# Side-chain substitutions in a nanobody against a deazaflavin-dependent oxidoreductase

A surface that mixes charged and hydrophobic side chains poses a double problem: a binder must cover the nonpolar groups without depriving the charges of water or another partner. The site considered here, on a bacterial deazaflavin-dependent oxidoreductase of the nitroreductase family, presented such a mixture, with glutamates alongside aromatic and aliphatic residues. All structures and effects reported here were computed by a predictive model, and real binding may differ.

Target sequence: MVRHPLEAAEALEPITRGRRSGRPHRVELCFVYREDAIYLMAHTRAHGRGTDWYQNLLVNPQGIVEGAGRQWTGIAEPLPLEELPRITEWFRSKYGDQAVRIWYEGTPRRPVRIRLLEEGRPGEGAS

Starting nanobody sequence: EVQLVESGGGVVQPGRSLRLSCAASGFTISEYDMHWVRQAPGKGLEWIGNINSDGSTNYNPSLKSLVTISRDDSTNTLYLQMNSLRAEDTAIYYCARGLKGSRGRSLDAIAYWGKGTLVTVSS

Folding the sequences together gives this model.
Amino acid sequence: MVRHPLEAAEALEPITRGRRSGRPHRVELCFVYREDAIYLMAHTRAHGRGTDWYQNLLVNPQGIVEGAGRQWTGIAEPLPLEELPRITEWFRSKYGDQAVRIWYEGTPRRPVRIRLLEEGRPGEGAS
Amino acid sequence: EVQLVESGGGVVQPGRSLRLSCAASGFTISEYDMHWVRQAPGKGLEWIGNINSDGSTNYNPSLKSLVTISRDDSTNTLYLQMNSLRAEDTAIYYCARGLKGSRGRSLDAIAYWGKGTLVTVSS
Repeated sequence: MVRHPLEAAEALEPITRGRRSGRPHRVELCFVYREDAIYLMAHTRAHGRGTDWYQNLLVNPQGIVEGAGRQWTGIAEPLPLEELPRITEWFRSKYGDQAVRIWYEGTPRRPVRIRLLEEGRPGEGAS
Repeated sequence: EVQLVESGGGVVQPGRSLRLSCAASGFTISEYDMHWVRQAPGKGLEWIGNINSDGSTNYNPSLKSLVTISRDDSTNTLYLQMNSLRAEDTAIYYCARGLKGSRGRSLDAIAYWGKGTLVTVSS
């Protein structure tokens, strides 16, 4: 039985590009993998904006995703809020009821899908 | 299987001290960043602090003088010492494990949580 390496990984590290600086921005996140895509739930912070990685992906949706010692190029897309219940249940299945009840259902979230494209070599990046 | 079990909660009088414990199983506590987080009734989550894999600690500035986080690697147990308790410290207290290889203090990187232990400062 062949499984995608990200199906068993606990964490993912998107490498986004800063909106102003253009510099790489690494962040380690919880995620769910399904059918050559990853799903994230971005936190909306107190100033009314999302986290830096979320905002970076809205402006520069193509990026690098690292996980399970490997990396891929990917294209990010914000999803409609109607997808949150379904994605939240995927997180509950992976990380448990406490993570969802305490962290994800208790704060405003924006769903994001990153469709995985080609697998790259570690350290490979744009430019 | 990762498990986190908090204990030591209960009813205490204002001004007293309390130590909470978190027994971890399924992983080696010193390999991860470990966190304490609380939620008062009707309120959002409040990060208390963490202890990193290297033993360094960080605290919420509003709580820094009142709390101490430690761990005992031989018993795989995380501790929260709280001093000079006040009515506003009434909350459910959770211990939580960060992701392996964590690079920040982001709560978005906390994957595993205990069920919590209730602390009620008397009234």

Residues were numbered sequentially along each chain, without an antibody numbering scheme. Each candidate was made from, and compared with, the baseline, meaning the best design up to that point. All substitutions were in the nanobody and, unless otherwise noted, in its third complementarity-determining region (CDR3).

## A111F and Y112G

The first candidate enlarged A111 to phenylalanine and reduced Y112 to glycine. The starting nanobody could not be placed reliably on the target, so none of its residues had assignable contacts. Predicted affinity fell. The candidate's placement was also uncertain, leaving no structural explanation for the cost of shifting an aromatic ring by one position.

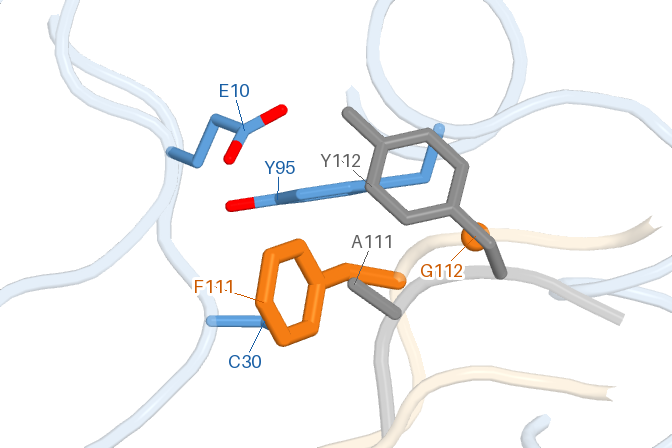
A111F and Y112G are shown with target E10, C30 and Y95, with old side chains in gray, new ones in orange and target residues in blue. Here and below, any dashes link polar atoms that lie close in one sampled model; some don't hold up in repeat predictions, and the text doesn't count them.

## R97Q and L99V

Neutral glutamine replaced R97, and the shorter, β-branched valine replaced L99. This candidate was predicted to bind more weakly than the baseline. No dependable binding mode emerged, and the effects of lost charge and lost reach could not be separated.

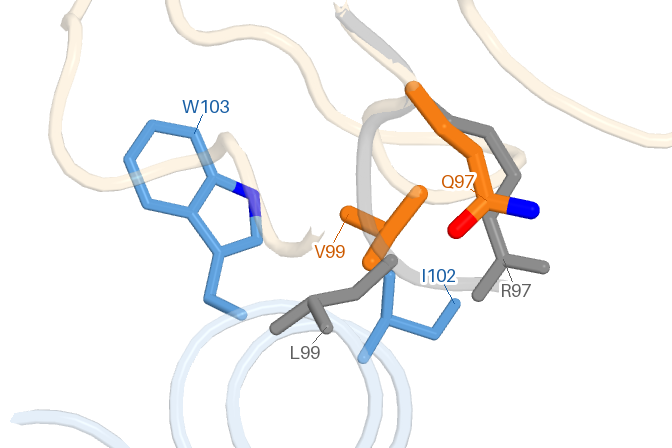
L99V and R97Q are shown with target I102 and W103, with the old binder laid onto the new pose.

## A109P and Y112M

A109 became proline, which restricts the backbone, while Y112 became flexible methionine. The calculation disfavored the pair. Proline may have constrained the loop unhelpfully, but the modelled complex was too uncertain to show this.

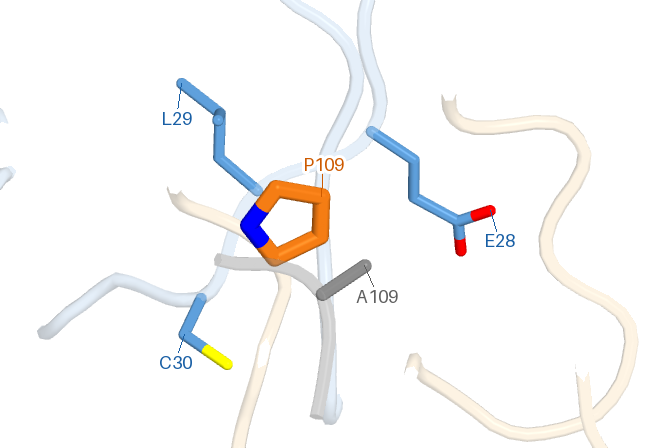
A109P is shown with target E28, L29 and C30.

## R103Y, D108N and I110V

Two charges were removed by converting R103 to tyrosine and D108 to asparagine, and I110 was trimmed to valine. Predicted affinity was lower. With the interface still unresolved, the decline could not be traced to any contact.

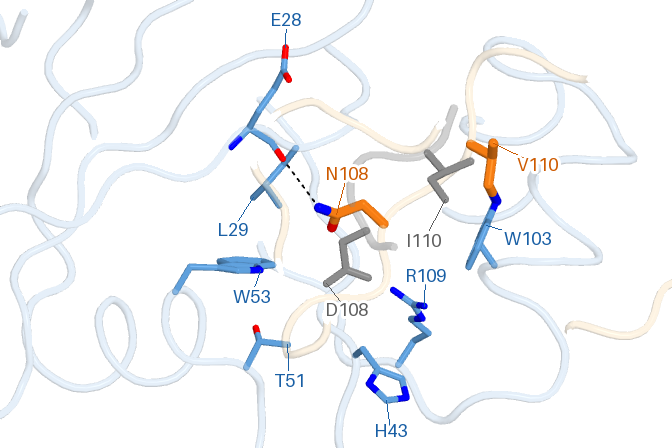
D108N and I110V appear with target residues including E28, L29, W53 and W103.

## L107H and D108R

Histidine made position 107 more polar than leucine had, and arginine reversed the charge of D108. Together they were predicted to diminish binding. No trustworthy contacts emerged, although this was another unfavorable candidate lacking the acid at 108.

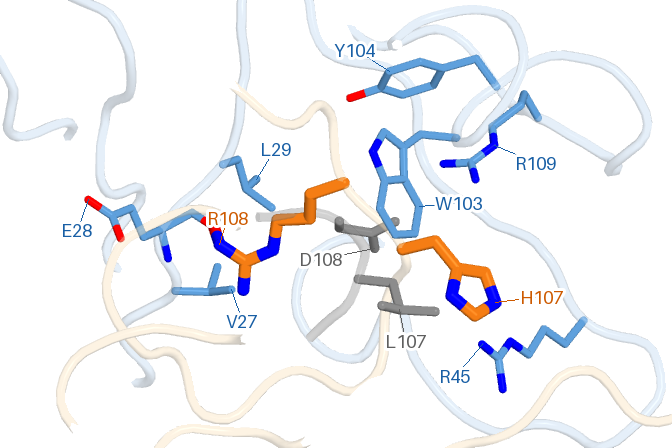
D108R and L107H appear with target residues including E28, L29, R45 and W103.

## R97K, D108R and Y112N

The same charge reversal was combined with lysine in place of R97 and asparagine in place of Y112. Predicted affinity fell below that of the baseline. Keeping a positive charge at 97 was therefore not sufficient in this combination, whose binding geometry remained undefined.

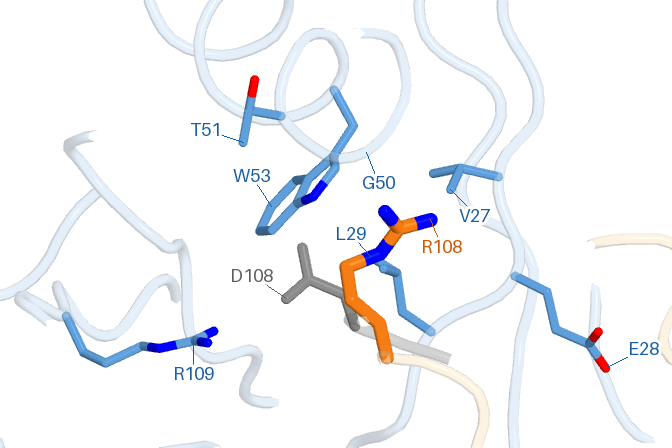
D108R is drawn with target residues including E28, L29, T51 and W53.

## R97Y, A109N and Y112H

This candidate exchanged R97 for tyrosine, A109 for polar asparagine and Y112 for the smaller ring of histidine. It was disfavored by the calculation. The nanobody again lacked a credible position on the target, so the cause stayed open.

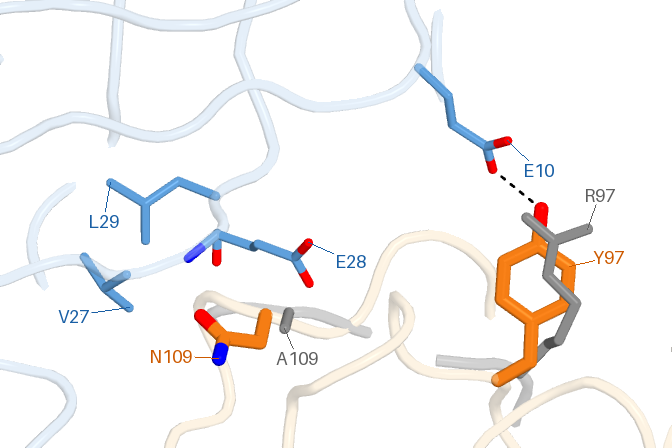
A109N and R97Y are drawn with target E10, V27, E28 and L29.

## L99Y, R103Y and L107W

Aromatic side chains were introduced along the loop, with tyrosines replacing L99 and R103 and tryptophan replacing L107. The resulting nanobody was predicted to bind more weakly. Large rings can bury considerable surface, but here they brought no well-defined interface.

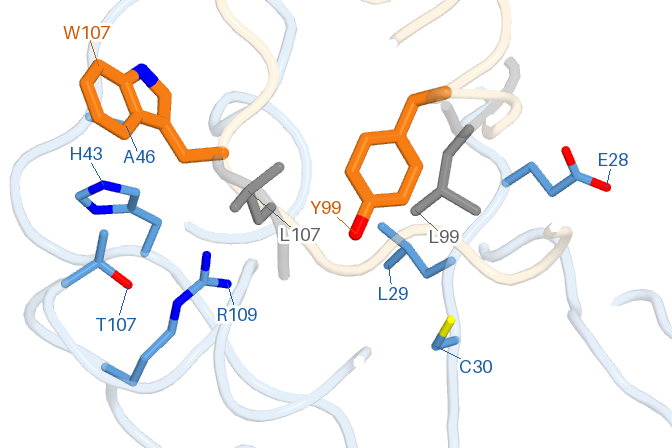
L107W and L99Y are shown with target residues including E28, L29, C30 and H43, with the old binder superimposed on the new pose.

## G101Y, L107M and I110F

G101 acquired a tyrosine side chain, L107 became methionine and I110 became phenylalanine. Predicted affinity was lower, and the starting sequence remained the baseline. Added bulk or lost glycine flexibility might have been responsible, though there were no reliable contacts to support either reading.

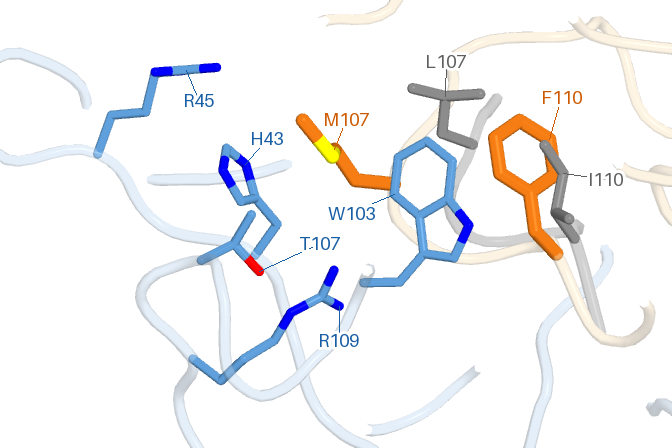
L107M and I110F are shown with target residues including H43, R45 and W103.

## G104S and D108E

G104 became serine, and D108 was lengthened by one methylene group to glutamate; neither original residue had a known partner. Predicted affinity rose sharply, and both substitutions were carried into the new baseline.

The nanobody now adopted a defined position. Its E108 lay against target L29, on a strand, and formed a hydrogen bond with target W53, in a helix, whereas S104 only grazed target E28. The longer acid plausibly reached a hydrogen-bond donor that aspartate could not, while offering more aliphatic surface to the leucine. Serine might also have helped by limiting loop flexibility, so the gain belonged to the pair.

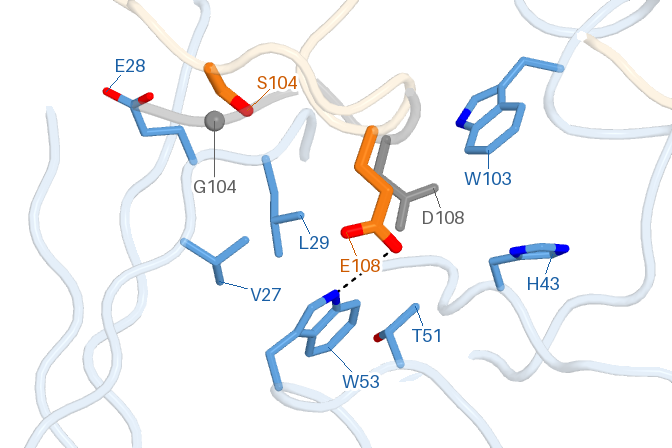
D108E and G104S appear with target residues including E28, L29, W53 and W103.

## R97S and E108H

Serine replaced R97, which in the baseline formed a salt bridge with target E10. Histidine replaced E108, the partner of target L29 and W53. The substitutions were predicted to diminish binding greatly and were not retained. The complex lost its defined geometry, perhaps because two polar anchors were disturbed at once: serine has neither the charge nor the length of arginine, and histidine is a poor mimic of a carboxylate.

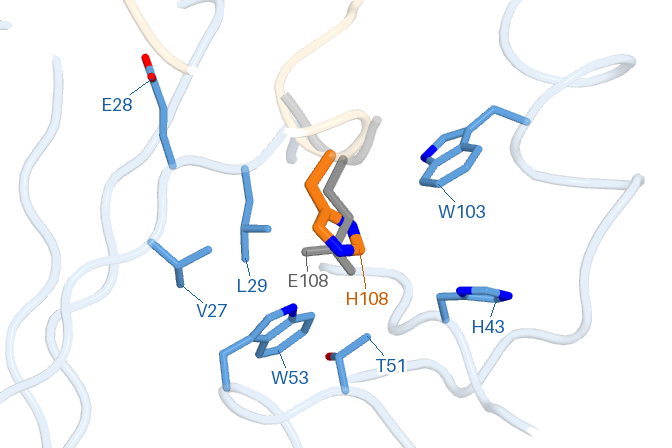
E108H appears with target residues including E28, L29, T51 and W53.

## D54G, L99F and L107M

D54, a CDR2 residue without a persistent target contact, became glycine. L99, which rested against target E10, A11, L29 and C30, became phenylalanine, and L107, which lay on target W103, became methionine. This candidate was predicted to bind more tightly and became the baseline, with all three substitutions kept.

F99 preserved the contacts of leucine and also reached target E28, while M107 stayed against target W103. A hydrogen bond from the backbone of nanobody K100 to target E10 was lost. The broader ring may have covered this patch of loop and strand well enough to compensate, although its contribution was not isolated from those of D54G and L107M.

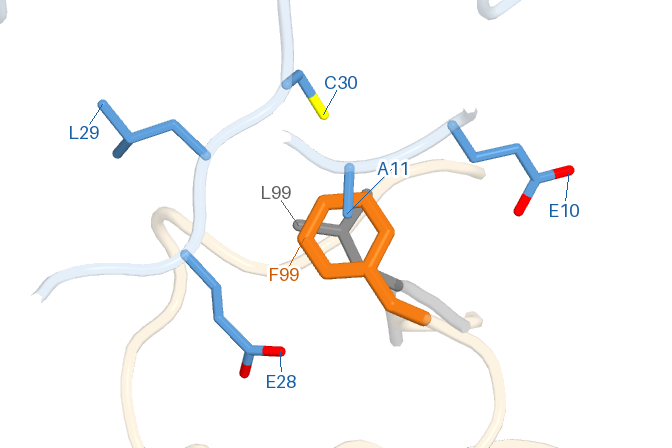
L99F is drawn with target E10, A11, E28, L29 and C30.

## F99N and Y112V

Asparagine took the place of F99, which spanned target E10, A11, E28, L29 and C30. Valine took that of Y112, which leaned on target Y95. Predicted affinity fell steeply, and the baseline was unchanged. The nanobody could no longer be positioned with confidence, possibly because both smaller side chains gave up packing surface that the rings had supplied.

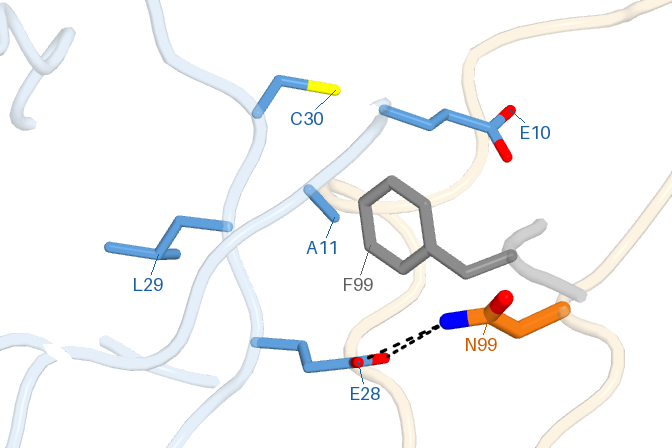
F99N is drawn with target E10, A11, E28, L29 and C30.

## Y32K, R97N and S102I

In CDR1, Y32, which only brushed target E10, became lysine. Asparagine replaced R97, the salt-bridge partner of that glutamate, and isoleucine replaced S102, which was hydrogen-bonded to target E28. The calculation strongly disfavored this candidate.

Here the contacts remained interpretable. K32 formed its own salt bridge with target E10, and nanobody Y112 gained contact with the same residue. However, N97 had no lasting partner, and I102, with no hydroxyl to offer, made only marginal contact with target E28. A salt bridge supplied from another loop apparently did not make up for the polar interactions lost from CDR3.

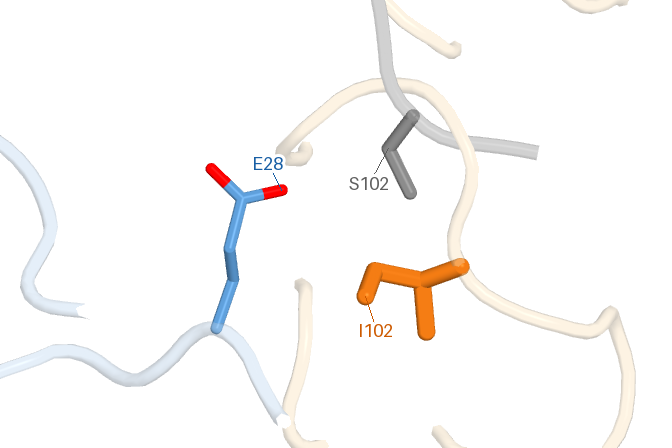
S102I is shown with target E28, with the old binder overlaid on the new pose.

## R97H, F99Y and Y112N

Histidine replaced R97, the counter-charge to target E10. F99, on the patch around target A11 and L29, became tyrosine, and Y112, beside target Y95, became asparagine. Predicted affinity was much lower than for the baseline. No reliable complex was obtained, so any explanation was tentative: histidine is short and mostly neutral, the added hydroxyl at 99 may have been costly to bury, and asparagine offers little packing surface.

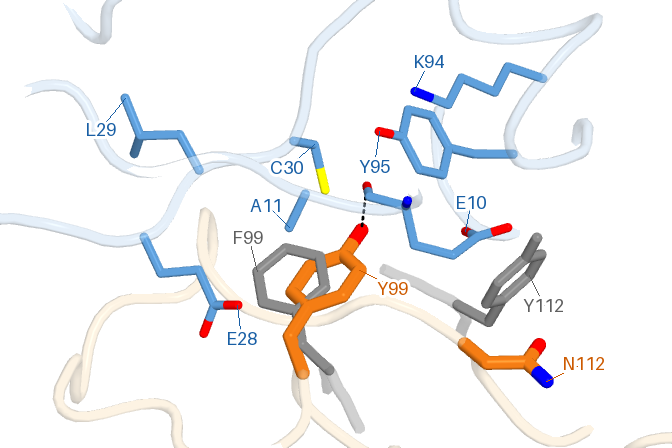
F99Y and Y112N are shown with target residues including E10, A11, L29 and Y95.

## S102D, A109R and Y112M

S102, hydrogen-bonded to target E28, became aspartate, and A109, in glancing contact with that glutamate, became arginine. Methionine replaced Y112, the neighbor of target Y95. The candidate was predicted to bind far more weakly and was set aside. Its contacts could not be established. Repulsion between D102 and target E28 was one possible cause, alongside crowding at 109 and loss of the ring at 112.

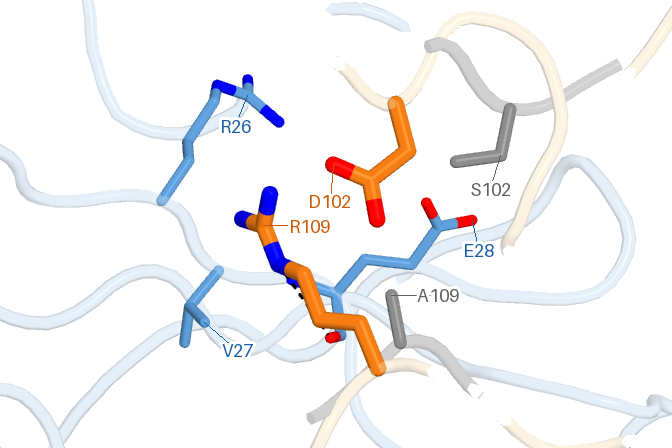
A109R and S102D appear with target R26, V27 and E28.

## S104G, S106D and M107Y

S104, which lightly touched target E28, reverted to glycine. S106, which had no consistent partner, became aspartate, and M107, lying against target W103, became tyrosine. A large fall in predicted affinity followed. The binding mode became uncertain even though nanobody E108 was retained, so that glutamate alone did not secure it. A looser loop, an extra negative charge or a poorly accommodated ring at 107 could each have contributed.

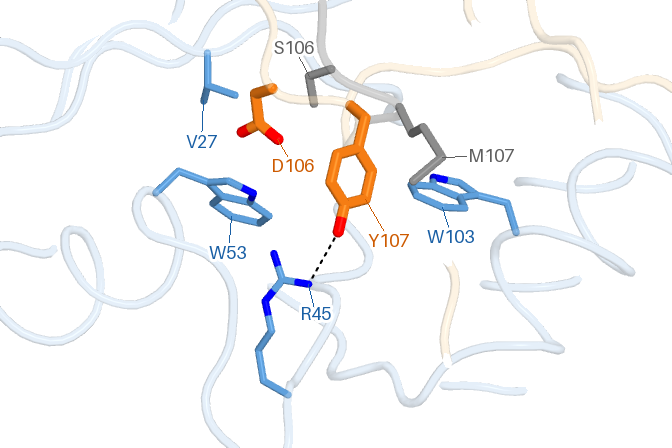
M107Y and S106D appear with target V27, R45, W53 and W103.

## The design carrying D54G, L99F, G104S, L107M and D108E

The best design overall combined these five substitutions. Its predicted affinity was far higher than that of the starting nanobody, and its interface was modelled with confidence.

Final nanobody sequence: EVQLVESGGGVVQPGRSLRLSCAASGFTISEYDMHWVRQAPGKGLEWIGNINSGGSTNYNPSLKSLVTISRDDSTNTLYLQMNSLRAEDTAIYYCARGFKGSRSRSMEAIAYWGKGTLVTVSS

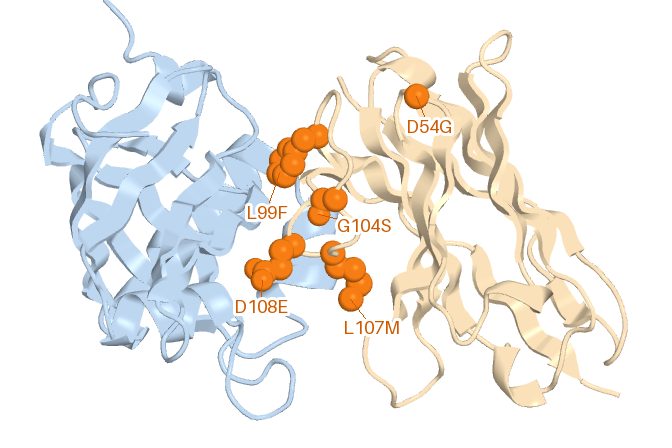
The whole final complex is shown with the target in pale blue, the binder in pale orange and the side chains that differ from the start as orange spheres.

## What the predictions favored at this site

Because every candidate carried several substitutions, preferences at single positions remained inferences. The predictions favored a CDR3 with well-matched polar groups: arginine at 97 to pair with target E10, serine at 102 to hydrogen-bond with target E28, and glutamate at 108 to lie on target L29 and reach target W53. Serine at 104 belonged to the same favored combination despite making little contact.

Nonpolar packing completed the modelled interface. The preferred loop had phenylalanine at 99 across target E10, A11, E28, L29 and C30, methionine or leucine at 107 against target W103, and A111 and Y112 against target Y95. The nanobody framework, which was never varied, covered a helical patch: L45 met target I102 and W103, Y94 met target I102, K115 met target Q98, and W113 spanned target Q98, A99, I102 and W103.

The calculation disfavored every candidate that replaced nanobody R97, S102 or Y112, removed the acid at 108, put valine, asparagine or tyrosine at 99, or placed a ring at 107. It thus favored preserving partners for the target's glutamates and fitting nonpolar side chains to each patch, rather than adding aromatic bulk throughout the loop.